Side-chain changes in a nanobody directed at an AraC/XylS-type domain

An arginine on one of the target's helices, with a tyrosine and several leucines nearby, marked the site studied here. The target was an HTH araC/xylS-type domain-containing protein from Opitutaceae bacterium TSB47, and the binder was a nanobody, numbered sequentially along its chain. All structures and outcomes were computed rather than measured, and real binding may differ.

Target sequence: MDAFDHVAALGHCLAARVLLVLAERHKPRTAAKRQLGDATLHRVTDYIEAHLGEKITLAMLAREARLSPNHFSVLFKATLGVTPEQYVLRARLLRAKALIETGSYTVNQVAYMTGFSDHSHLTVQFKRQFGVPPRAYLPRIRTT

Starting binder: EVQLVESGGGLVQAGGSLRLSCVASGIPLSELWLAWYRQPPGNERDWVATIDGIKKNYADSVKGRFTVSRDNAKNTLYLQMNSLEPEDTATYYCWDLMRHIWGQGTLVTVSS

Here is the predicted structure of the unmutated complex.
Amino acid sequence: MDAFDHVAALGHCLAARVLLVLAERHKPRTAAKRQLGDATLHRVTDYIEAHLGEKITLAMLAREARLSPNHFSVLFKATLGVTPEQYVLRARLLRAKALIETGSYTVNQVAYMTGFSDHSHLTVQFKRQFGVPPRAYLPRIRTT
Amino acid sequence: EVQLVESGGGLVQAGGSLRLSCVASGIPLSELWLAWYRQPPGNERDWVATIDGIKKNYADSVKGRFTVSRDNAKNTLYLQMNSLEPEDTATYYCWDLMRHIWGQGTLVTVSS
């Protein structure tokens, strides 16, 4: 229900209608932005996916968004409900899980392939995210 | 392919409660990173709540009234909405943050 319709019903006045029209016309378009636009969000998340094995800094992501680091952090969290750092970590863990499930790499190799500092860093974060250590996702050896 | 289907919307009086469901298919819920969004009539979609493992984050406008939860056995994300206000009127969506997949939405109308 529109609160202005309630006021108009009480007042039945041209002034109330004029105030509504002026308020809508005076909304600054930039002041109405409380989140990243879709194109900007895609640019940032595509960058993250393309660089998971490399260093990713807040400054790099903010540059992709064409925003200052502080402004980018605020808008990113308002858009997704998570920080850029949390998003990067989750993306790395999902990539790491997929690599482990191939059976083609050691956990240490996966850590370096997905931008973790070492095996222990990956293992701690992986267990927090998935409830089990990385080794639990290794395929069983099958005789065929 | 991953699919998300929301349900549980309807008409409710202010002060009432509603529980929304988002059923995922094609992948276990434990491997999804889902959030609830809502789109009020004539407005843009706004973030409502995110669940990441045991961590839950909420928009300021819903803190203390809404609770996100999940049931891995049913592959379902829930949004418990209490103390509903007319401002909560919107189509509610679940969204996969990593794959950028939306459900079809479920309409919640809160009457005064």

At the outset, the binder's D52 formed a salt bridge with that arginine, R90, and its E31 formed another with target K97. Binder W33 lay against target V82, Y87 and R90, while W47, W95 and L97 gathered around target L80. Each round was compared with the best design so far, termed the baseline.

In the first round, E31D in CDR1 was predicted to leave the interface about as strong as before. The shorter acid kept the salt bridge to target K97 and stayed near the like charge of target E101, although it no longer packed against the lysine. The change was not kept.

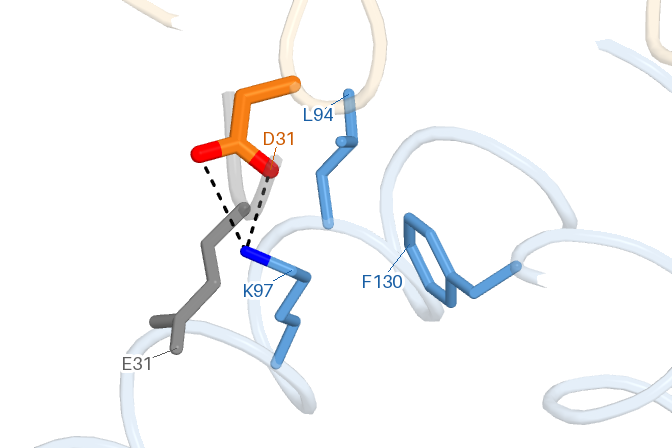
E31D beside target L94, K97 and F130, with the old side chain gray, the new one orange and target residues blue. Only one of the repeated predictions is pictured each time, with dashes for its possible hydrogen bonds; the description keeps to bonds found in a majority of the models.

The next pair, L32T+D52E, made little difference to predicted binding. In CDR1, position 32 lost its backbone hydrogen bond to target R90. In CDR2, the longer acid exchanged its salt bridge with R90 for a hydrogen bond to target Q86. The starting design remained the baseline.

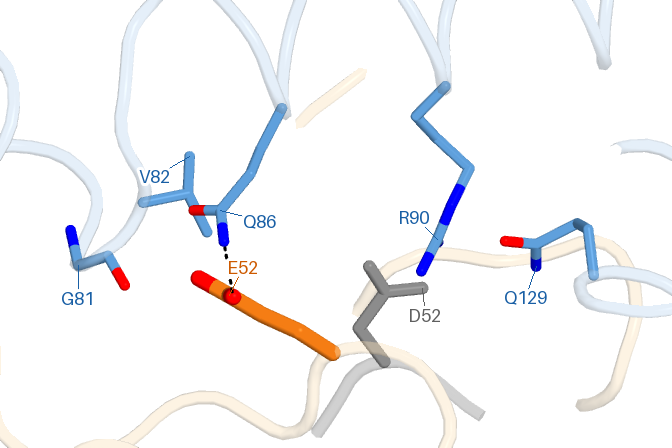
D52E with target Q86, R90 and Q129.

The binder with E31D+K55D was expected to bind more avidly than the baseline, and replaced it. D31 again paired with target K97, and the pose shifted. In CDR2, K55 had only grazed target Q86, and D55 found no steady partner. Because E31D alone had been neutral, the charge reversal at 55 was the likelier cause, perhaps by suiting the positive surroundings of target R90, though no direct contact explained the gain.

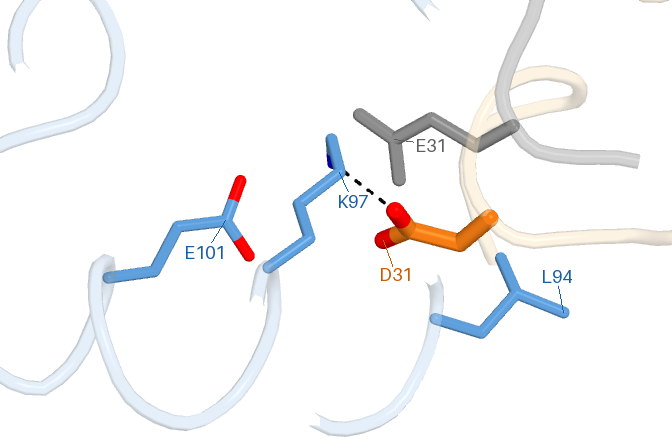
E31D with target L94, K97 and E101.

Predicted binding by the H100T variant trailed the baseline by a wide margin. The CDR3 histidine had packed against target H42 and T45 and hydrogen-bonded to the latter, whereas threonine held no lasting contact and the pose moved. The ring probably anchored this edge of the interface at a distance threonine could not span, and it was retained.

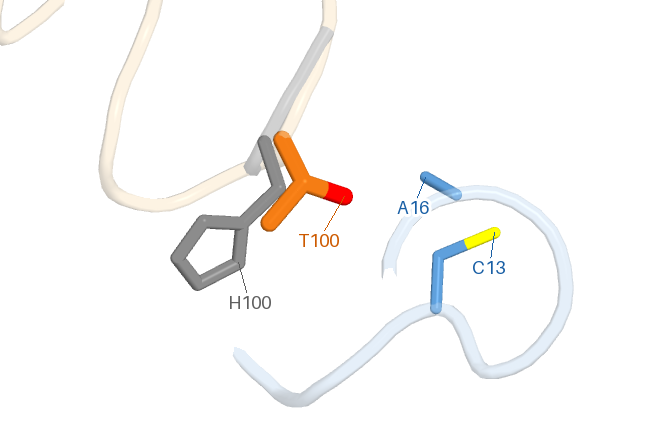
H100T with target C13 and A16, the old binder laid onto the new pose.

With D52F, the binder was predicted to bind more strongly. The salt bridge from position 52 to target R90 gave way to a ring packed among target R90, L93, L94, Q129 and F130. As the pose shifted, binder D55 took over the salt bridge and hydrogen-bonded to target Q129, while binder I54 made a backbone-to-backbone hydrogen bond with that glutamine. Covering a largely nonpolar patch while keeping the arginine paired apparently outweighed the hydrogen bonds lost at binder L32 and T50. This design became the baseline.

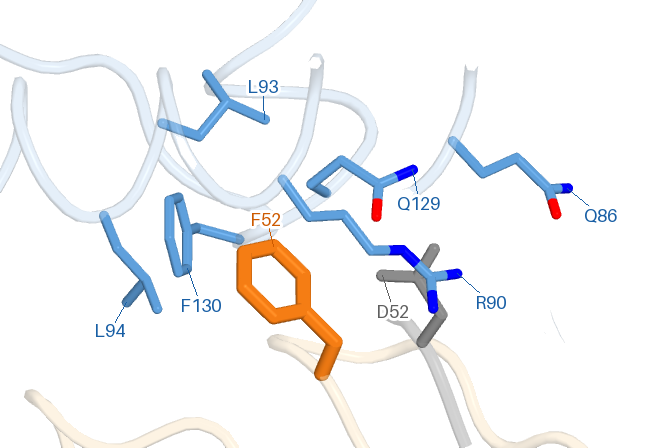
D52F among target R90, L93, L94, Q129 and F130.

Computed affinity following L97I in CDR3 turned out essentially unchanged. Leucine had made a backbone hydrogen bond to target Y87, and isoleucine packed against that tyrosine instead. The isomers seemed to offer comparable contact, and leucine stayed.

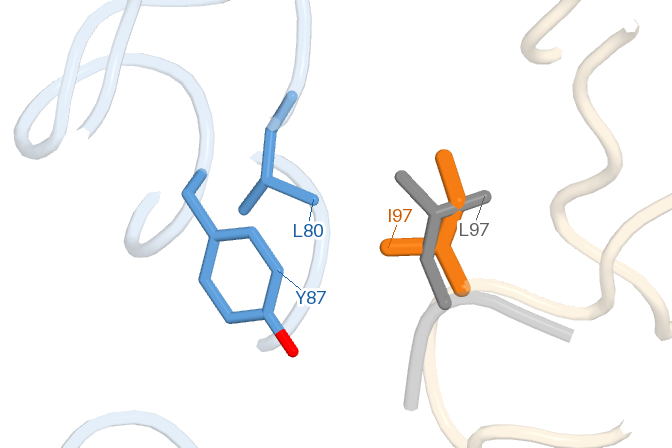
L97I beside target L80 and Y87.

According to the model, D31H+L32K greatly weakened the interface, and the pair was discarded. Histidine gave up the salt bridge to target K97 for glancing contact, and neither residue at 32 engaged the target steadily. Binder L97 also lost its hydrogen bond to target Y87. Removing an acid and adding a base near a target lysine may have been unfavorable, but the two changes could not be separated.

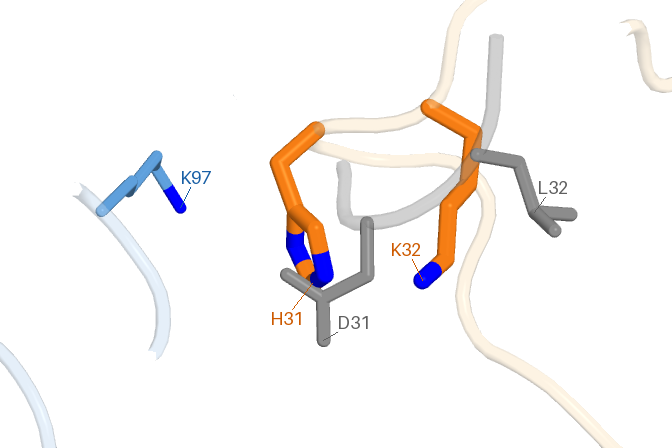
D31H+L32K near target K97, the old binder laid onto the new pose.

N57L, in CDR2, scarcely moved predicted binding and was not adopted. Asparagine and leucine alike only brushed target G81, V82 and R90, which suggested that the position contributed little.

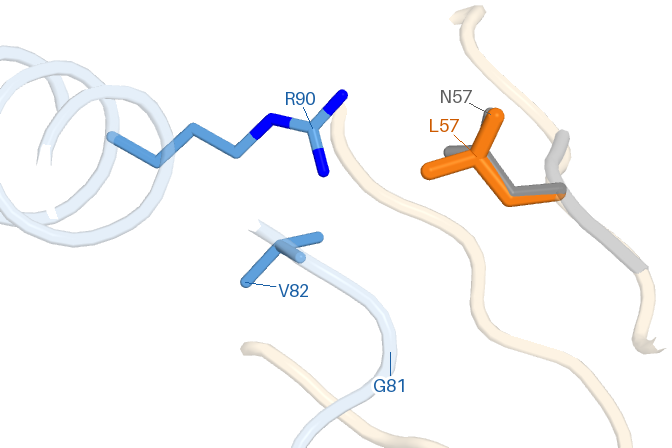
N57L with target G81, V82 and R90, the old binder laid onto the new pose.

A binder carrying D31F+W33L was expected to bind about as avidly as the baseline, which stood. Phenylalanine replaced the salt bridge with packing on target K97, A98 and E101, and binder S30 gained a hydrogen bond to K97. Leucine at 33 kept target Y87 and R90 but lost V82 and L94. Gains and losses may have cancelled, but the salt bridge at 31 was evidently dispensable in this combination.

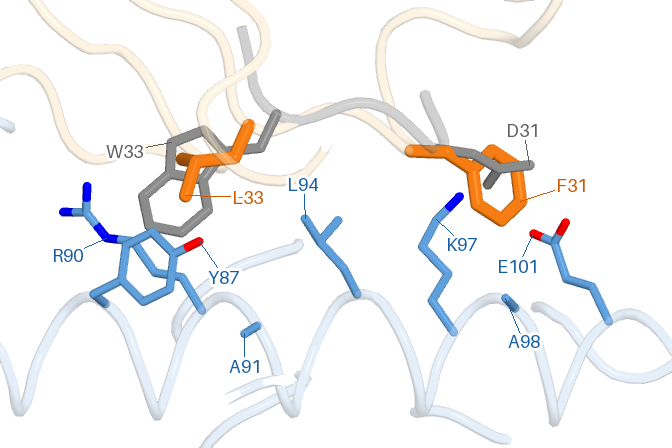
D31F+W33L with target Y87, R90, L94, K97, A98 and E101.

Modelled binding by the D55G variant fell short of the baseline. Glycine could supply neither the salt bridge to target R90 nor the hydrogen bond to target Q129. Together with the earlier replacement of lysine, this pointed to a preference for an acid here, and D55 was kept.

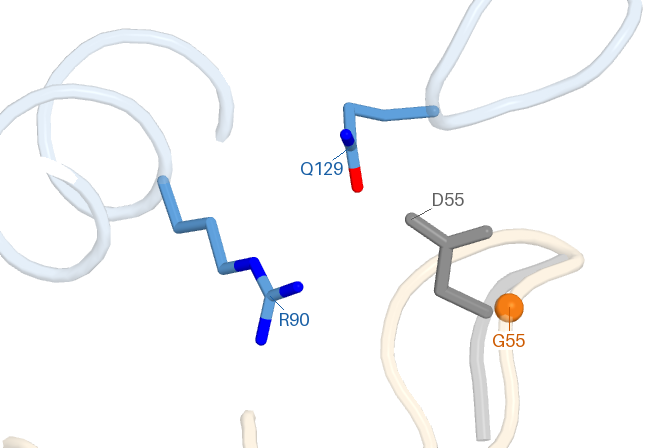
D55G beside target R90 and Q129.

Changed by G53N in CDR2, the binder was predicted to bind less strongly. Glycine had hardly touched target Q129 and F130, whereas asparagine packed on both and hydrogen-bonded to their backbone. However, the backbone bond between binder I54 and target Q129 disappeared. The added side chain probably disturbed the close approach of the two chains, and glycine was retained.

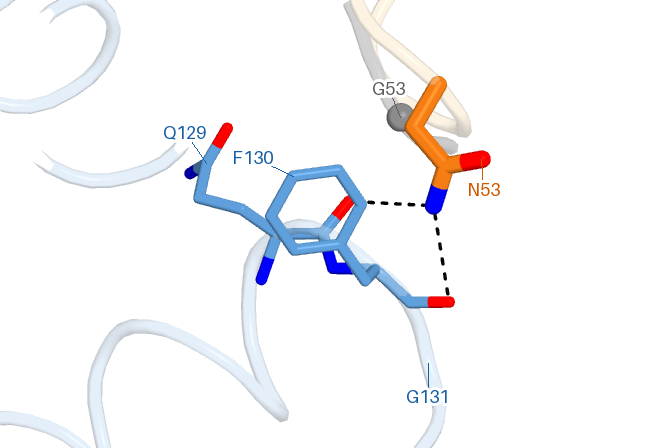
G53N with target Q129, F130 and G131.

Computed affinity after F52W was lower, so phenylalanine stayed. Tryptophan still packed on target R90, L94 and Q129 and added a hydrogen bond to the glutamine, but it lost L93 and F130. Binder I54 and D55 also lost their hydrogen bonds to target Q129. The larger ring seemed to fit the patch less well and to unsettle its neighbors.

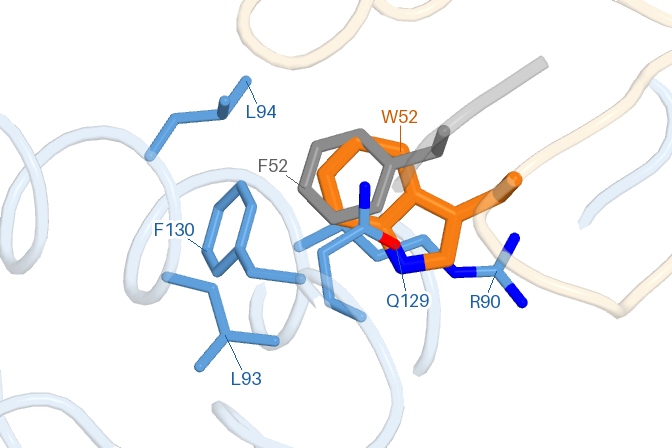
F52W among target R90, L93, L94, Q129 and F130.

The model indicated that L97Y strengthened the interface, and the change was carried forward. Where leucine had offered a backbone hydrogen bond to target Y87, tyrosine packed on both Y87 and L80 and hydrogen-bonded to the L80 backbone. Binder W47 gained a bond to that same backbone, and binder H100 one to target H42. A ring bearing a hydroxyl plausibly provided reach and polar contact that neither leucine nor isoleucine could.

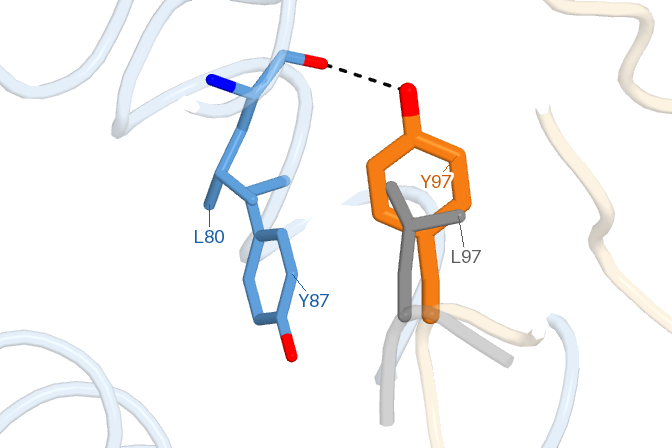
L97Y with target L80 and Y87.

The reversion F52D severely impaired predicted binding and was rejected. Aspartate regained its salt bridge with target R90 but abandoned the packing around it. The pose shifted, and binder W33 moved from target V82 and Y87 to Q129 and F130. This supported the inference that a well-fitted ring mattered more at 52 than a charge.

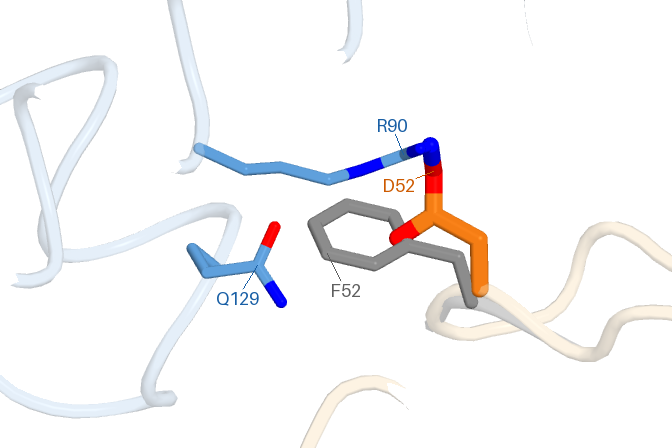
F52D near target R90 and Q129, the old binder laid onto the new pose.

With I54L+N57K, the binder was expected to match the baseline, which was left in place. Leucine preserved the backbone bond to target Q129 and added packing on target F130. Lysine replaced the hydrogen bond that N57 by then made to target R90 with packing on target V82, bringing a like charge near the arginine. The extra packing may have offset that penalty.

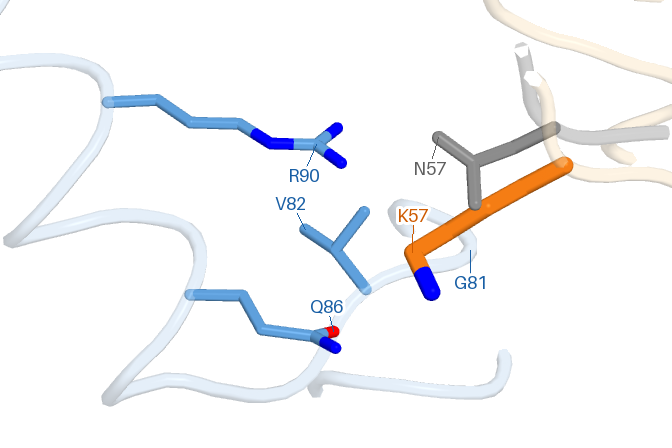
N57K with target G81, V82, Q86 and R90.

Predicted binding by the G53K+W95F variant lagged behind the baseline, and neither change was kept. Lysine packed on target Q129 and F130, but, as with asparagine at 53, binder I54 lost its backbone bond. Binder F52 also lost contact with target F130. In CDR3, the smaller ring at 95 only skimmed target L80, on which tryptophan had packed, and binder W47 lost its hydrogen bond there. Either change could have contributed.

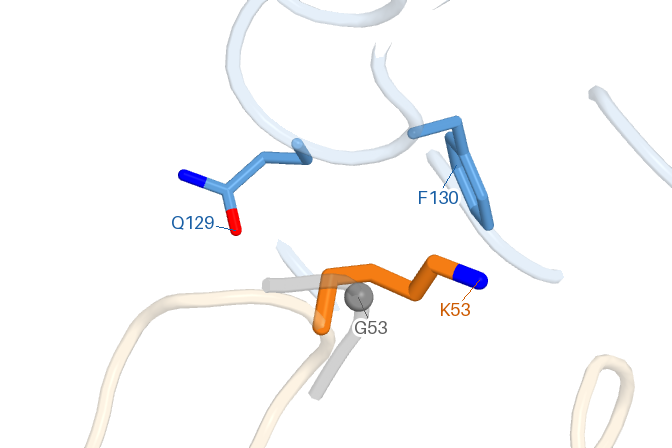
G53K beside target Q129 and F130.

The best design overall carried E31D+D52F+K55D+L97Y. It was predicted to bind far better than the starting binder, with a confidently modelled interface.

Final binder: EVQLVESGGGLVQAGGSLRLSCVASGIPLSDLWLAWYRQPPGNERDWVATIFGIDKNYADSVKGRFTVSRDNAKNTLYLQMNSLEPEDTATYYCWDYMRHIWGQGTLVTVSS

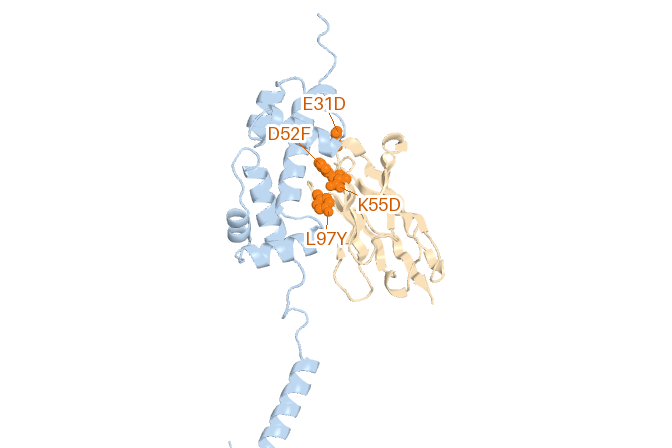
The final complex, with the target pale blue, the binder pale orange and side chains differing from the start as orange spheres.

Taken together, the predictions favored a binder that covered the nonpolar surface around target R90 while pairing its charge from a neighboring position. This meant phenylalanine at 52 against target L93, L94 and F130, aspartate at 55, and glycine at 53, which appeared to let the backbone of 54 meet target Q129. In CDR3, they favored tyrosine at 97 against target L80 and Y87, and histidine at 100 against target H42 and T45. Binder W47, W95 and M98 supplied further packing, although none was tested alone. Position 57 tolerated substitution, as did 31, 33 and 54 in the combinations tried.

The predictions argued against an acid or a bulkier ring at 52, a side chain at 53, removal of the acid at 55, threonine at 100, and histidine at 31 together with lysine at 32. New hydrogen bonds did not raise predicted affinity when they came at the expense of the backbone pairing with target Q129.